Client: The target is an ABM domain-containing protein from Acidobacteriota: MFVALWEFEVKPGCEERFQKVHGPEGDWAKLFRSDANYQETRLLHDPEHPAMFLTLDFWASQQAYETFMTSHAAEYERLDAEGEKSTLRERKIGWFEQVDS

The starting binder is an antibody Fv: VH: QVQLQQSGPGLVKPSQTLSLTCGISGDSISRSTAAWNWLRQSPSRGLEWLGRTYYSGKWFNDYAVSMKSRITINPDTSRNQFSLQLNSVTPEDTAVYYCARFAYLDDDDDDTLEVVWGRGTLVTVSS VL: QSVLTQPPSASGTPGQRVTISCSGSSSDVSGSKVNWYQQVPGKPPKLLIYYNDKRPSGVSDRFSGSKSGTSASLAISGLQSEDEADYYCEAYESLGTALVFGGGTKLTVL

How does it sit?

Consultant: Every structure and binding effect here is computed, not measured. H: and L: mark the heavy and light chains, target residues have no prefix, and numbering is sequential along each chain.

The light chain hydrogen-bonds to the strand running from Leu88 to Glu90. CDR-H2 aromatics rest on Pro50 in a loop, while CDR-H3 sets H:Tyr104 against Lys11, Pro12 and Leu88 and pairs aspartates with Lys11 and Arg17. Each design is compared with the best so far, the template.

Client: L:Ser27 grazes Arg91, and the L:Gly96 backbone hydrogen-bonds to Arg89. Do L:Ser27Tyr and L:Gly96Leu make the binder less effective?

Consultant: No, it is predicted to be about equally effective, and the template stays. The tyrosine only brushes Arg89, and the leucine finds no lasting partner. Arg89 loses its bonds to L:Gly96 and L:Glu93 but gains one to the L:Asp28 backbone, which may compensate.

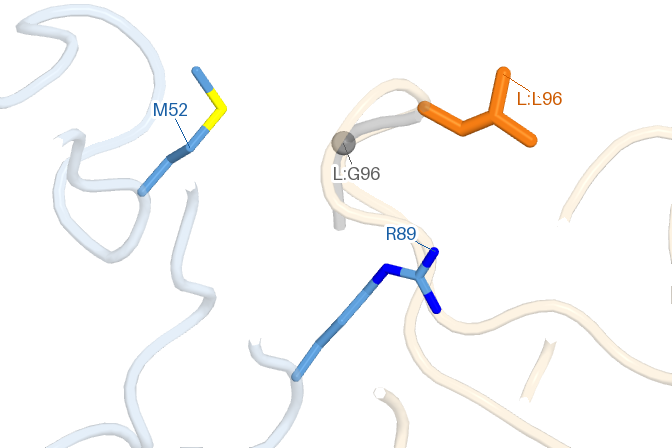
L:Gly96Leu beside Met52 and Arg89, with the old side chain gray, the new one orange and target residues blue. Only one of the repeated predictions is pictured each time, with dashes for its possible hydrogen bonds; the text follows the consensus of the predictions, so the two can differ.

Client: H:Asp106 forms a salt bridge with Arg17, and L:Gly31 pairs backbones with Glu90. Could H:Asp106Ser and L:Gly31Asp give a tighter hold?

Consultant: Yes, the predicted hold is tighter, and this becomes the template. The serine hydrogen-bonds with Arg17 and the Lys85 backbone, and H:Asp108 also reaches Lys85. L:Asp31 keeps the backbone pairing and leans on Arg91. Removing a charge from the very acidic CDR-H3 may help it settle, though either mutation could be responsible.

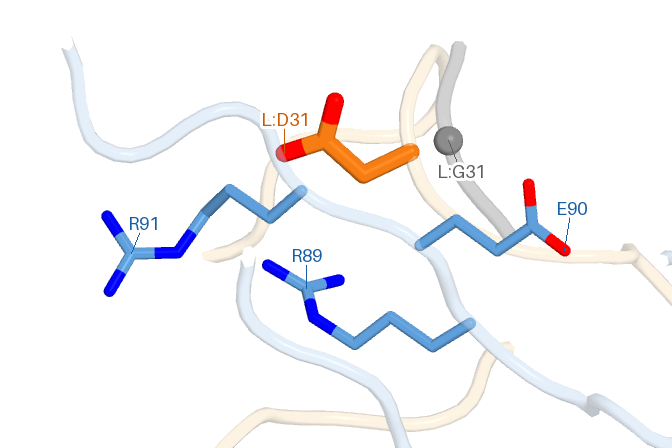
L:Gly31Asp beside Arg89, Glu90 and Arg91.

Client: H:Phe60 rests on Pro50, and L:Tyr92 on Leu88. Does a design with H:Phe60Tyr and L:Tyr92Arg gain or lose affinity?

Consultant: It gains predicted affinity, and both mutations carry forward. H:Tyr60 stays on Pro50, while L:Arg92 lies along Leu88 and Arg89 and forms a salt bridge with Glu9. Arginine plausibly suits this spot because its long stem packs while its tip reaches the acid, but its effect isn't isolated.

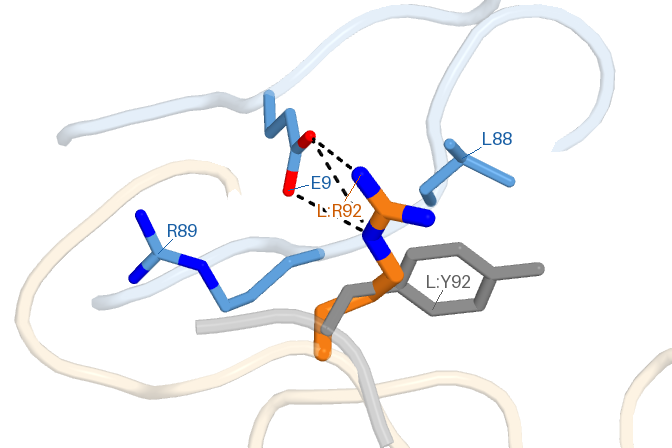
L:Tyr92Arg with Glu9, Leu88 and Arg89.

Client: H:Tyr54 and H:Tyr60 touch Pro50, and L:Asp31 meets Glu90 and Arg91. Do H:Tyr54Leu, H:Tyr60Phe and L:Asp31Gly weaken binding?

Consultant: No, modelled binding is about the same, so the template stands. The leucine scarcely reaches Pro50, but H:Ser56 moves against it and H:Phe60 covers Glu48 and Pro50, perhaps making up the difference. Glycine gives up Arg91 yet keeps the Glu90 bond, which needs no side chain.

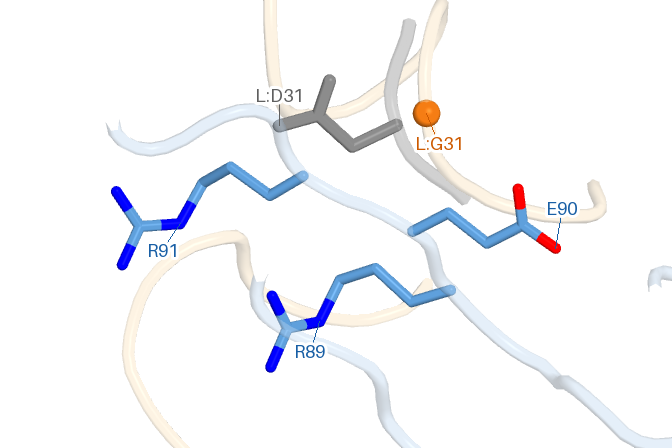
L:Asp31Gly beside Arg89, Glu90 and Arg91.

Client: H:Ser32 pairs backbones with Gly13, and H:Tyr60 sits on Pro50. Could H:Ser32Val and H:Tyr60Ile tighten the hold?

Consultant: No, the computed hold stays similar, and neither is kept. Valine preserves the backbone bond and isoleucine still covers Pro50, suggesting that a nonaromatic hydrophobe can serve there. H:Tyr54 shifts from Pro50 to Pro12.

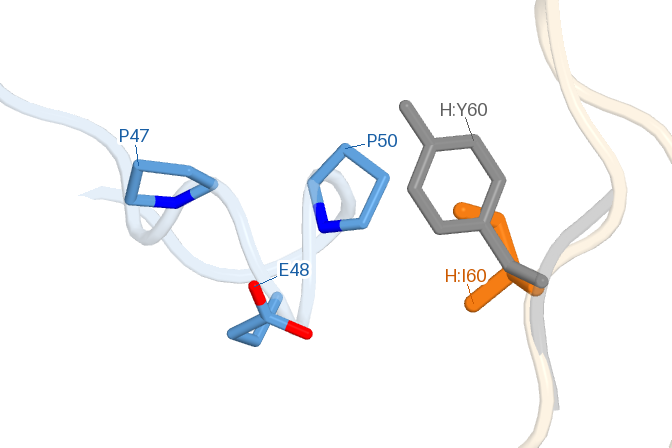
H:Tyr60Ile with Pro47, Glu48 and Pro50.

Client: L:Lys33 hydrogen-bonds to the backbones of Glu84, Thr87 and Leu88, but sits near the similarly charged Lys11. L:Arg92 pairs with Glu9. Do L:Lys33Asp and L:Arg92Trp raise or lower affinity?

Consultant: They lower predicted affinity sharply. The aspartate merely grazes Leu88, and tryptophan packs in arginine's place without the salt bridge. H:Asp111 also loses Lys11. Lysine probably earns its place by donating hydrogen bonds to backbone carbonyls near the helix end, which aspartate cannot do, although both mutations may contribute.

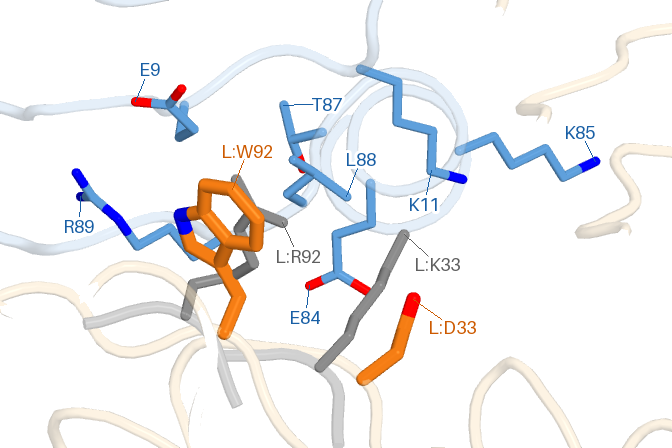
L:Arg92Trp and L:Lys33Asp amid Glu9, Lys11, Glu84, Thr87, Leu88 and Arg89.

Client: H:Tyr104 lies against Lys11, Pro12 and Leu88, and L:Gly96 bonds to Arg89. Do H:Tyr104Ile and L:Gly96Gln render the binder less effective?

Consultant: Yes, far less effective in the prediction. Isoleucine no longer reaches Leu88, and glutamine only skims Glu7, Glu9 and Met52. Arg89 trades backbone bonds in CDR-L3 for salt bridges with L:Asp28 and L:Asp31, which apparently cannot offset the losses.

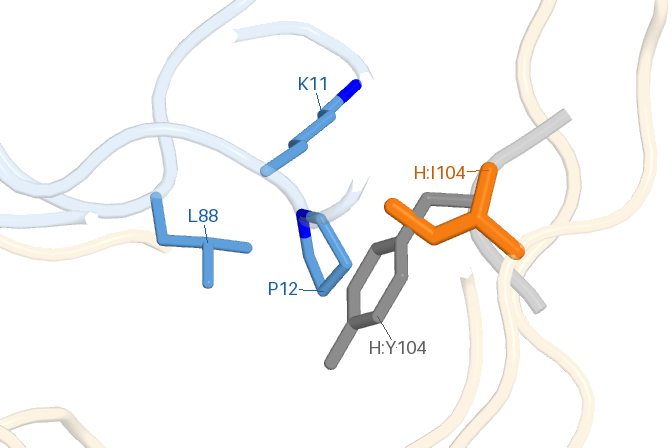
H:Tyr104Ile with Lys11, Pro12 and Leu88.

Client: H:Ser32 bonds to Gly13, and L:Tyr51 in CDR-L2 leans on Lys11. Could H:Ser32Asp and L:Tyr51Thr strengthen the grip?

Consultant: No, the predicted grip is looser. The Gly13 bond survives, but threonine makes no stable contact. It is probably too short to replace a ring lying along the lysine, though the added negative charge may also cost something.

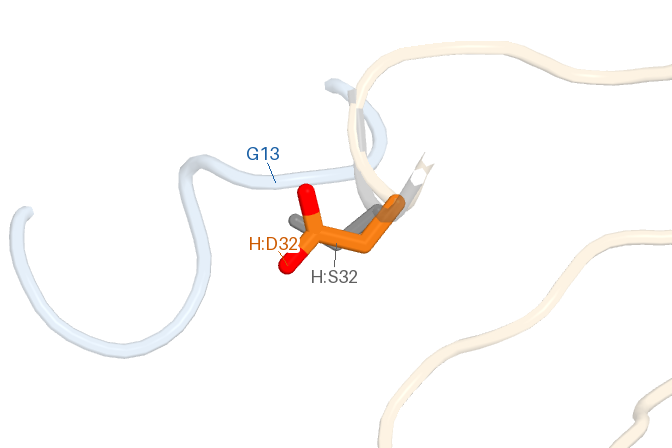
H:Ser32Asp beside Gly13.

Client: H:Arg52 forms a salt bridge with Glu9, and H:Tyr54 touches Pro50. Is affinity gained or lost with H:Arg52His and H:Tyr54Phe?

Consultant: Neither; computed affinity is roughly conserved, and the template remains. Phenylalanine keeps the Pro50 contact, while histidine lets go of Glu9. That bridge may be dispensable because L:Arg92 also pairs with Glu9.

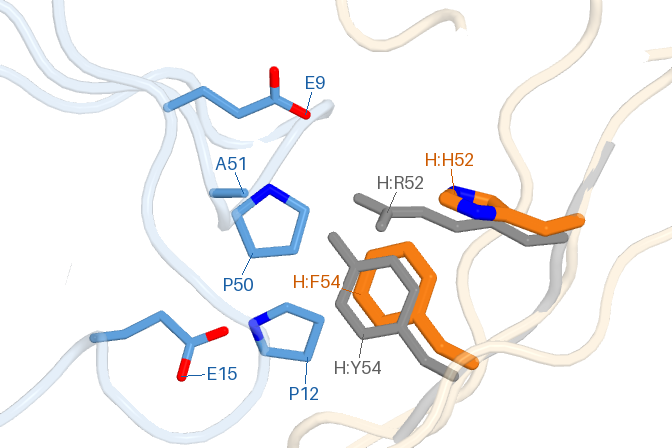
H:Tyr54Phe and H:Arg52His with Glu9, Pro12, Glu15 and Pro50.

Client: L:Glu93 and L:Gly96 both hold Arg89 through their backbones. Do L:Glu93Ile and L:Gly96Asp impair binding?

Consultant: Yes, predicted binding is weaker. Both bonds disappear and L:Arg92 slips off Arg89, which gains a bond to L:Ser27. The shape of CDR-L3 seems to matter more than offering Arg89 an acid.

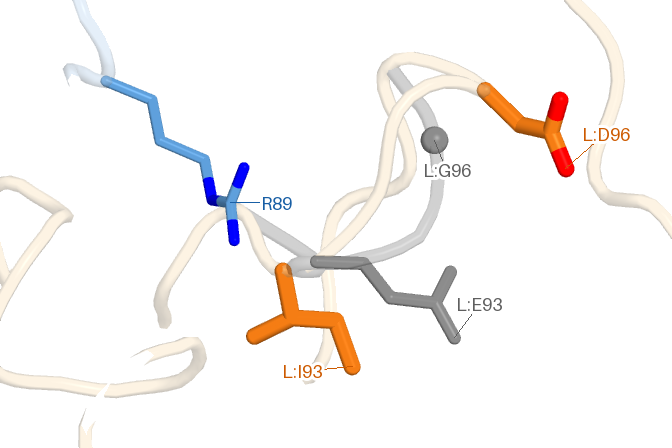
L:Gly96Asp and L:Glu93Ile around Arg89.

Client: H:Asp111 pairs with Lys11, and L:Gly96 with Arg89. Could H:Asp111Leu with L:Gly96Asp give a tighter hold?

Consultant: No, a looser hold is expected. Leucine rests on Lys85 but forfeits the salt bridge, and L:Asp96 again finds no steady partner. Either loss could explain the decline.

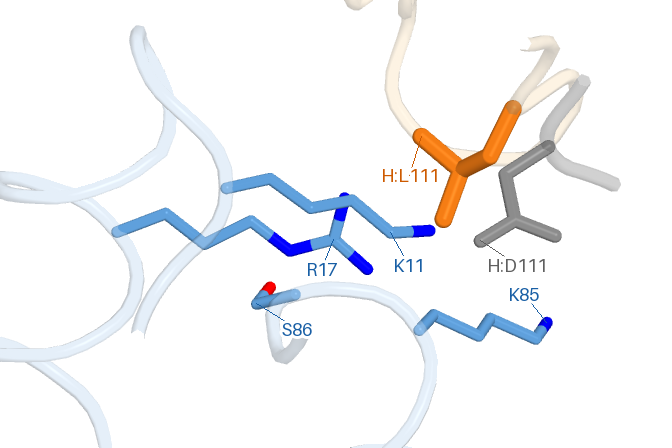
H:Asp111Leu with Lys11, Arg17, Lys85 and Ser86.

Client: H:Ser56 hardly reaches Glu15, L:Asp31 meets Glu90 and Arg91, and L:Glu93 bonds to Arg89. Explain whether H:Ser56Lys, L:Asp31Gly and L:Glu93Asp gain or lose affinity.

Consultant: The design gains predicted affinity and becomes the template. H:Lys56 forms a salt bridge with Glu15, in a helix, and lies against Pro50. Both light-chain positions keep their backbone bonds. H:Asp111 adds Arg17 and L:Tyr51 adds Leu88, while H:Tyr104 leaves Lys11. The lysine's reach and charge are a plausible cause, but the three mutations come together.

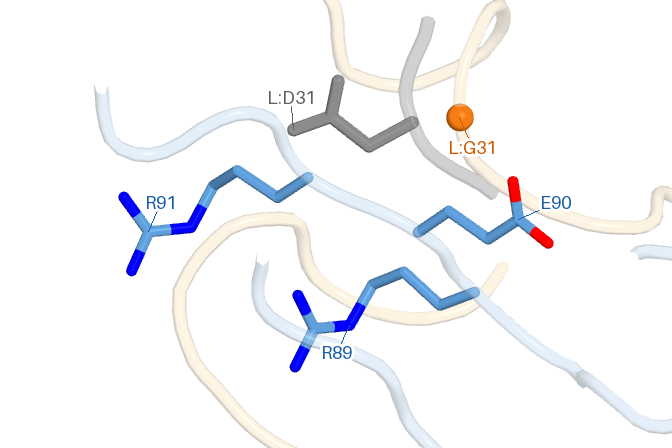
L:Asp31Gly with Arg89, Glu90 and Arg91.

Client: H:Tyr54 touches Pro50, L:Tyr51 covers Lys11 and Leu88, and L:Thr97 meets Glu9 and Met52. Do H:Tyr54Phe, L:Tyr51Asn and L:Thr97Asn make binding less effective?

Consultant: Yes, much less effective, as modelled. Phenylalanine stays on Pro50, but both asparagines largely lose contact, and CDR-L3 drops backbone bonds to Arg89 and Arg91. Since H:Tyr54Phe is tolerated in an earlier design, lost light-chain packing is the likelier cause.

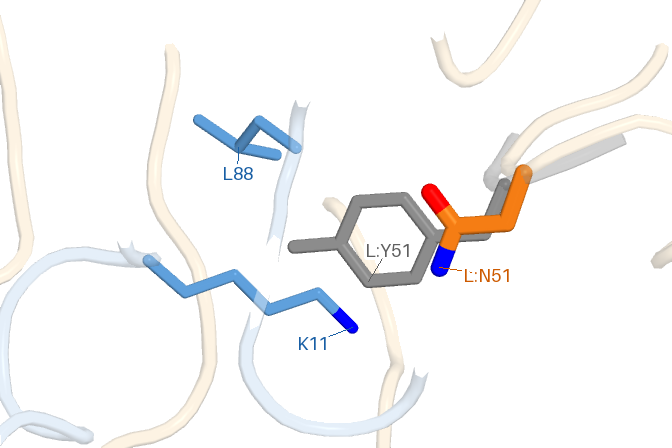
L:Tyr51Asn beside Lys11 and Leu88.

Client: H:Thr33 lightly touches Pro12 and Gly13, as L:Ser32 does Leu88 and Arg89. Could H:Thr33Val and L:Ser32Pro firm up the hold?

Consultant: No, the predicted hold is far looser. Valine makes no lasting contact. Proline presses on Arg89, but neighbouring L:Gly31 loses its Glu90 bond, so the rigid ring may distort CDR-L1 where it meets the strand.

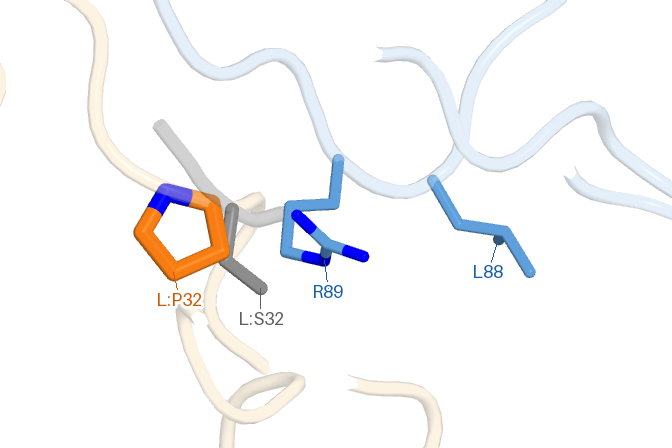
L:Ser32Pro beside Leu88 and Arg89.

Client: H:Tyr104 covers Pro12 and Leu88, while H:Ser106 and H:Asp108 hydrogen-bond to Arg17. Do H:Tyr104Ser, H:Ser106Asp and H:Asp108Phe raise or lower affinity?

Consultant: Predicted affinity falls steeply. The binder's placement is too uncertain for contacts to explain why. Losing the tyrosine ring is one possibility among three changes to CDR-H3.

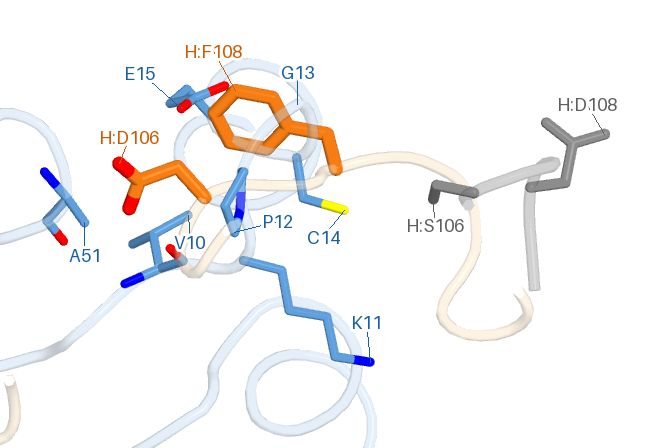
H:Asp108Phe and H:Ser106Asp, overlaid on the template's pose, with the target stretch from Val10 to Glu15 and Ala51.

Client: H:Tyr54 rests on Pro50, and L:Arg92 engages Glu9, Leu88 and Arg89. Do H:Tyr54Ile and L:Arg92Ser weaken the binder?

Consultant: Yes, it is predicted to bind far more weakly. Isoleucine leaves Pro50 and just brushes Pro12. Serine hydrogen-bonds to Glu9 and touches Arg89, but both it and L:Lys33 lack packing against Leu88. As H:Tyr54Leu is tolerated earlier, I suspect the loss of arginine's charge and length.

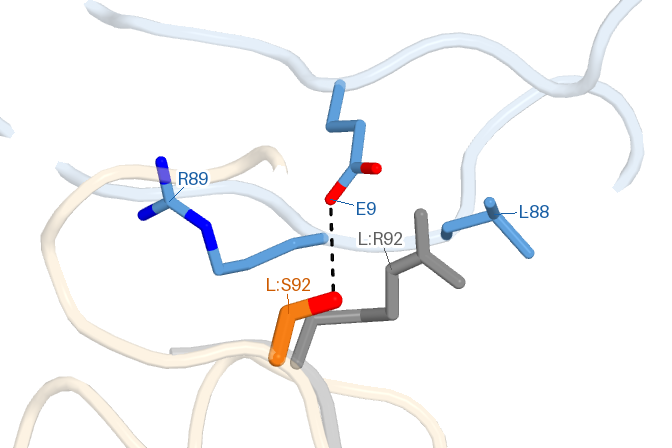
L:Arg92Ser with Glu9, Leu88 and Arg89.

Client: H:Tyr60 lies on Glu48 and Pro50, and L:Gly31 bonds to Glu90. Could H:Tyr60Lys and L:Gly31Asp tighten the hold?

Consultant: No, the computed hold is much looser. Lysine keeps Pro50 and bonds to the Pro47 backbone but leaves Glu48. L:Asp31 keeps Glu90 and forms a salt bridge with Arg89, which loses L:Gly96. That aspartate also appears in earlier templates, so the lysine or the changed surroundings may be responsible; the contacts don't settle it.

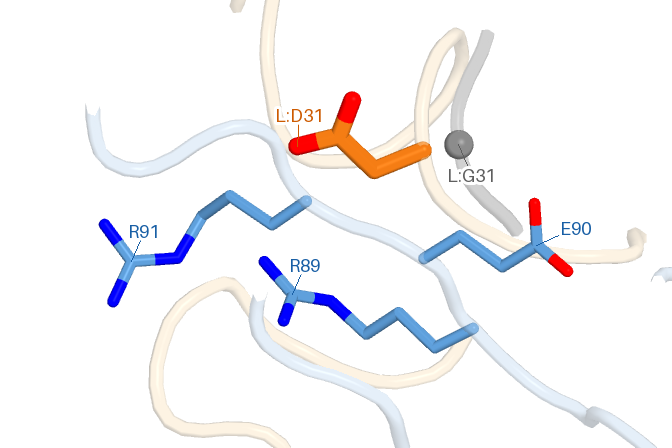
L:Gly31Asp with Arg89, Glu90 and Arg91.

Client: Which design is best overall?

Consultant: The one carrying H:Ser56Lys, H:Phe60Tyr, H:Asp106Ser, L:Tyr92Arg and L:Glu93Asp, with L:Gly31 restored. It is predicted to bind far better than the start, with a confidently modelled interface: VH: QVQLQQSGPGLVKPSQTLSLTCGISGDSISRSTAAWNWLRQSPSRGLEWLGRTYYKGKWYNDYAVSMKSRITINPDTSRNQFSLQLNSVTPEDTAVYYCARFAYLSDDDDDTLEVVWGRGTLVTVSS VL: QSVLTQPPSASGTPGQRVTISCSGSSSDVSGSKVNWYQQVPGKPPKLLIYYNDKRPSGVSDRFSGSKSGTSASLAISGLQSEDEADYYCEARDSLGTALVFGGGTKLTVL

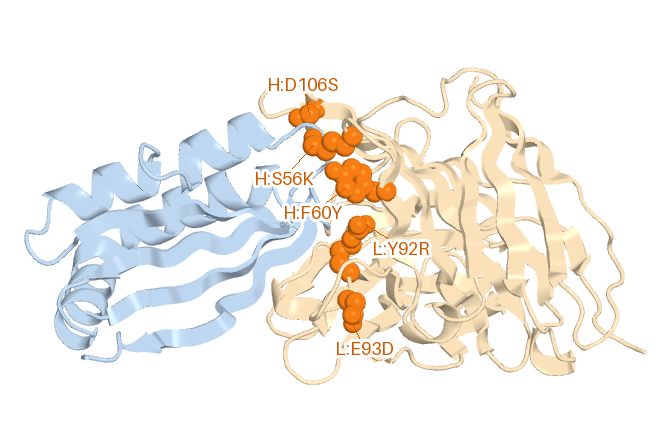
The final complex, with the target pale blue, the binder pale orange and side chains that differ from the start as orange spheres.

Client: What does this target want from a binder?

Consultant: The predictions favor backbone bonds to the Leu88 to Arg91 strand from L:Gly31, L:Lys33 and CDR-L3, with glycine kept at L:96. Around these, they favor long, positive side chains: L:Arg92 for Glu9, H:Lys56 for Glu15, and L:Lys33 for the Glu84 and Thr87 carbonyls. Acidic H:Asp111 answers Lys11 and Arg17, helped at Arg17 by small, polar H:Ser106.

For packing, they favor the rings of H:Tyr104 and L:Tyr51 over Lys11, Pro12 and Leu88, threonine at L:97 against Met52, and aromatic or hydrophobic residues at H:54 and H:60, where Pro50 allows some variety.

Because the mutations come in groups, individual roles are inferred. Still, the predictions argue against shrinking H:Tyr104 or L:Tyr51, removing the positive charge at L:33 or L:92, placing proline at L:32, or giving Arg89 a salt bridge at the expense of its backbone bonds to CDR-L3.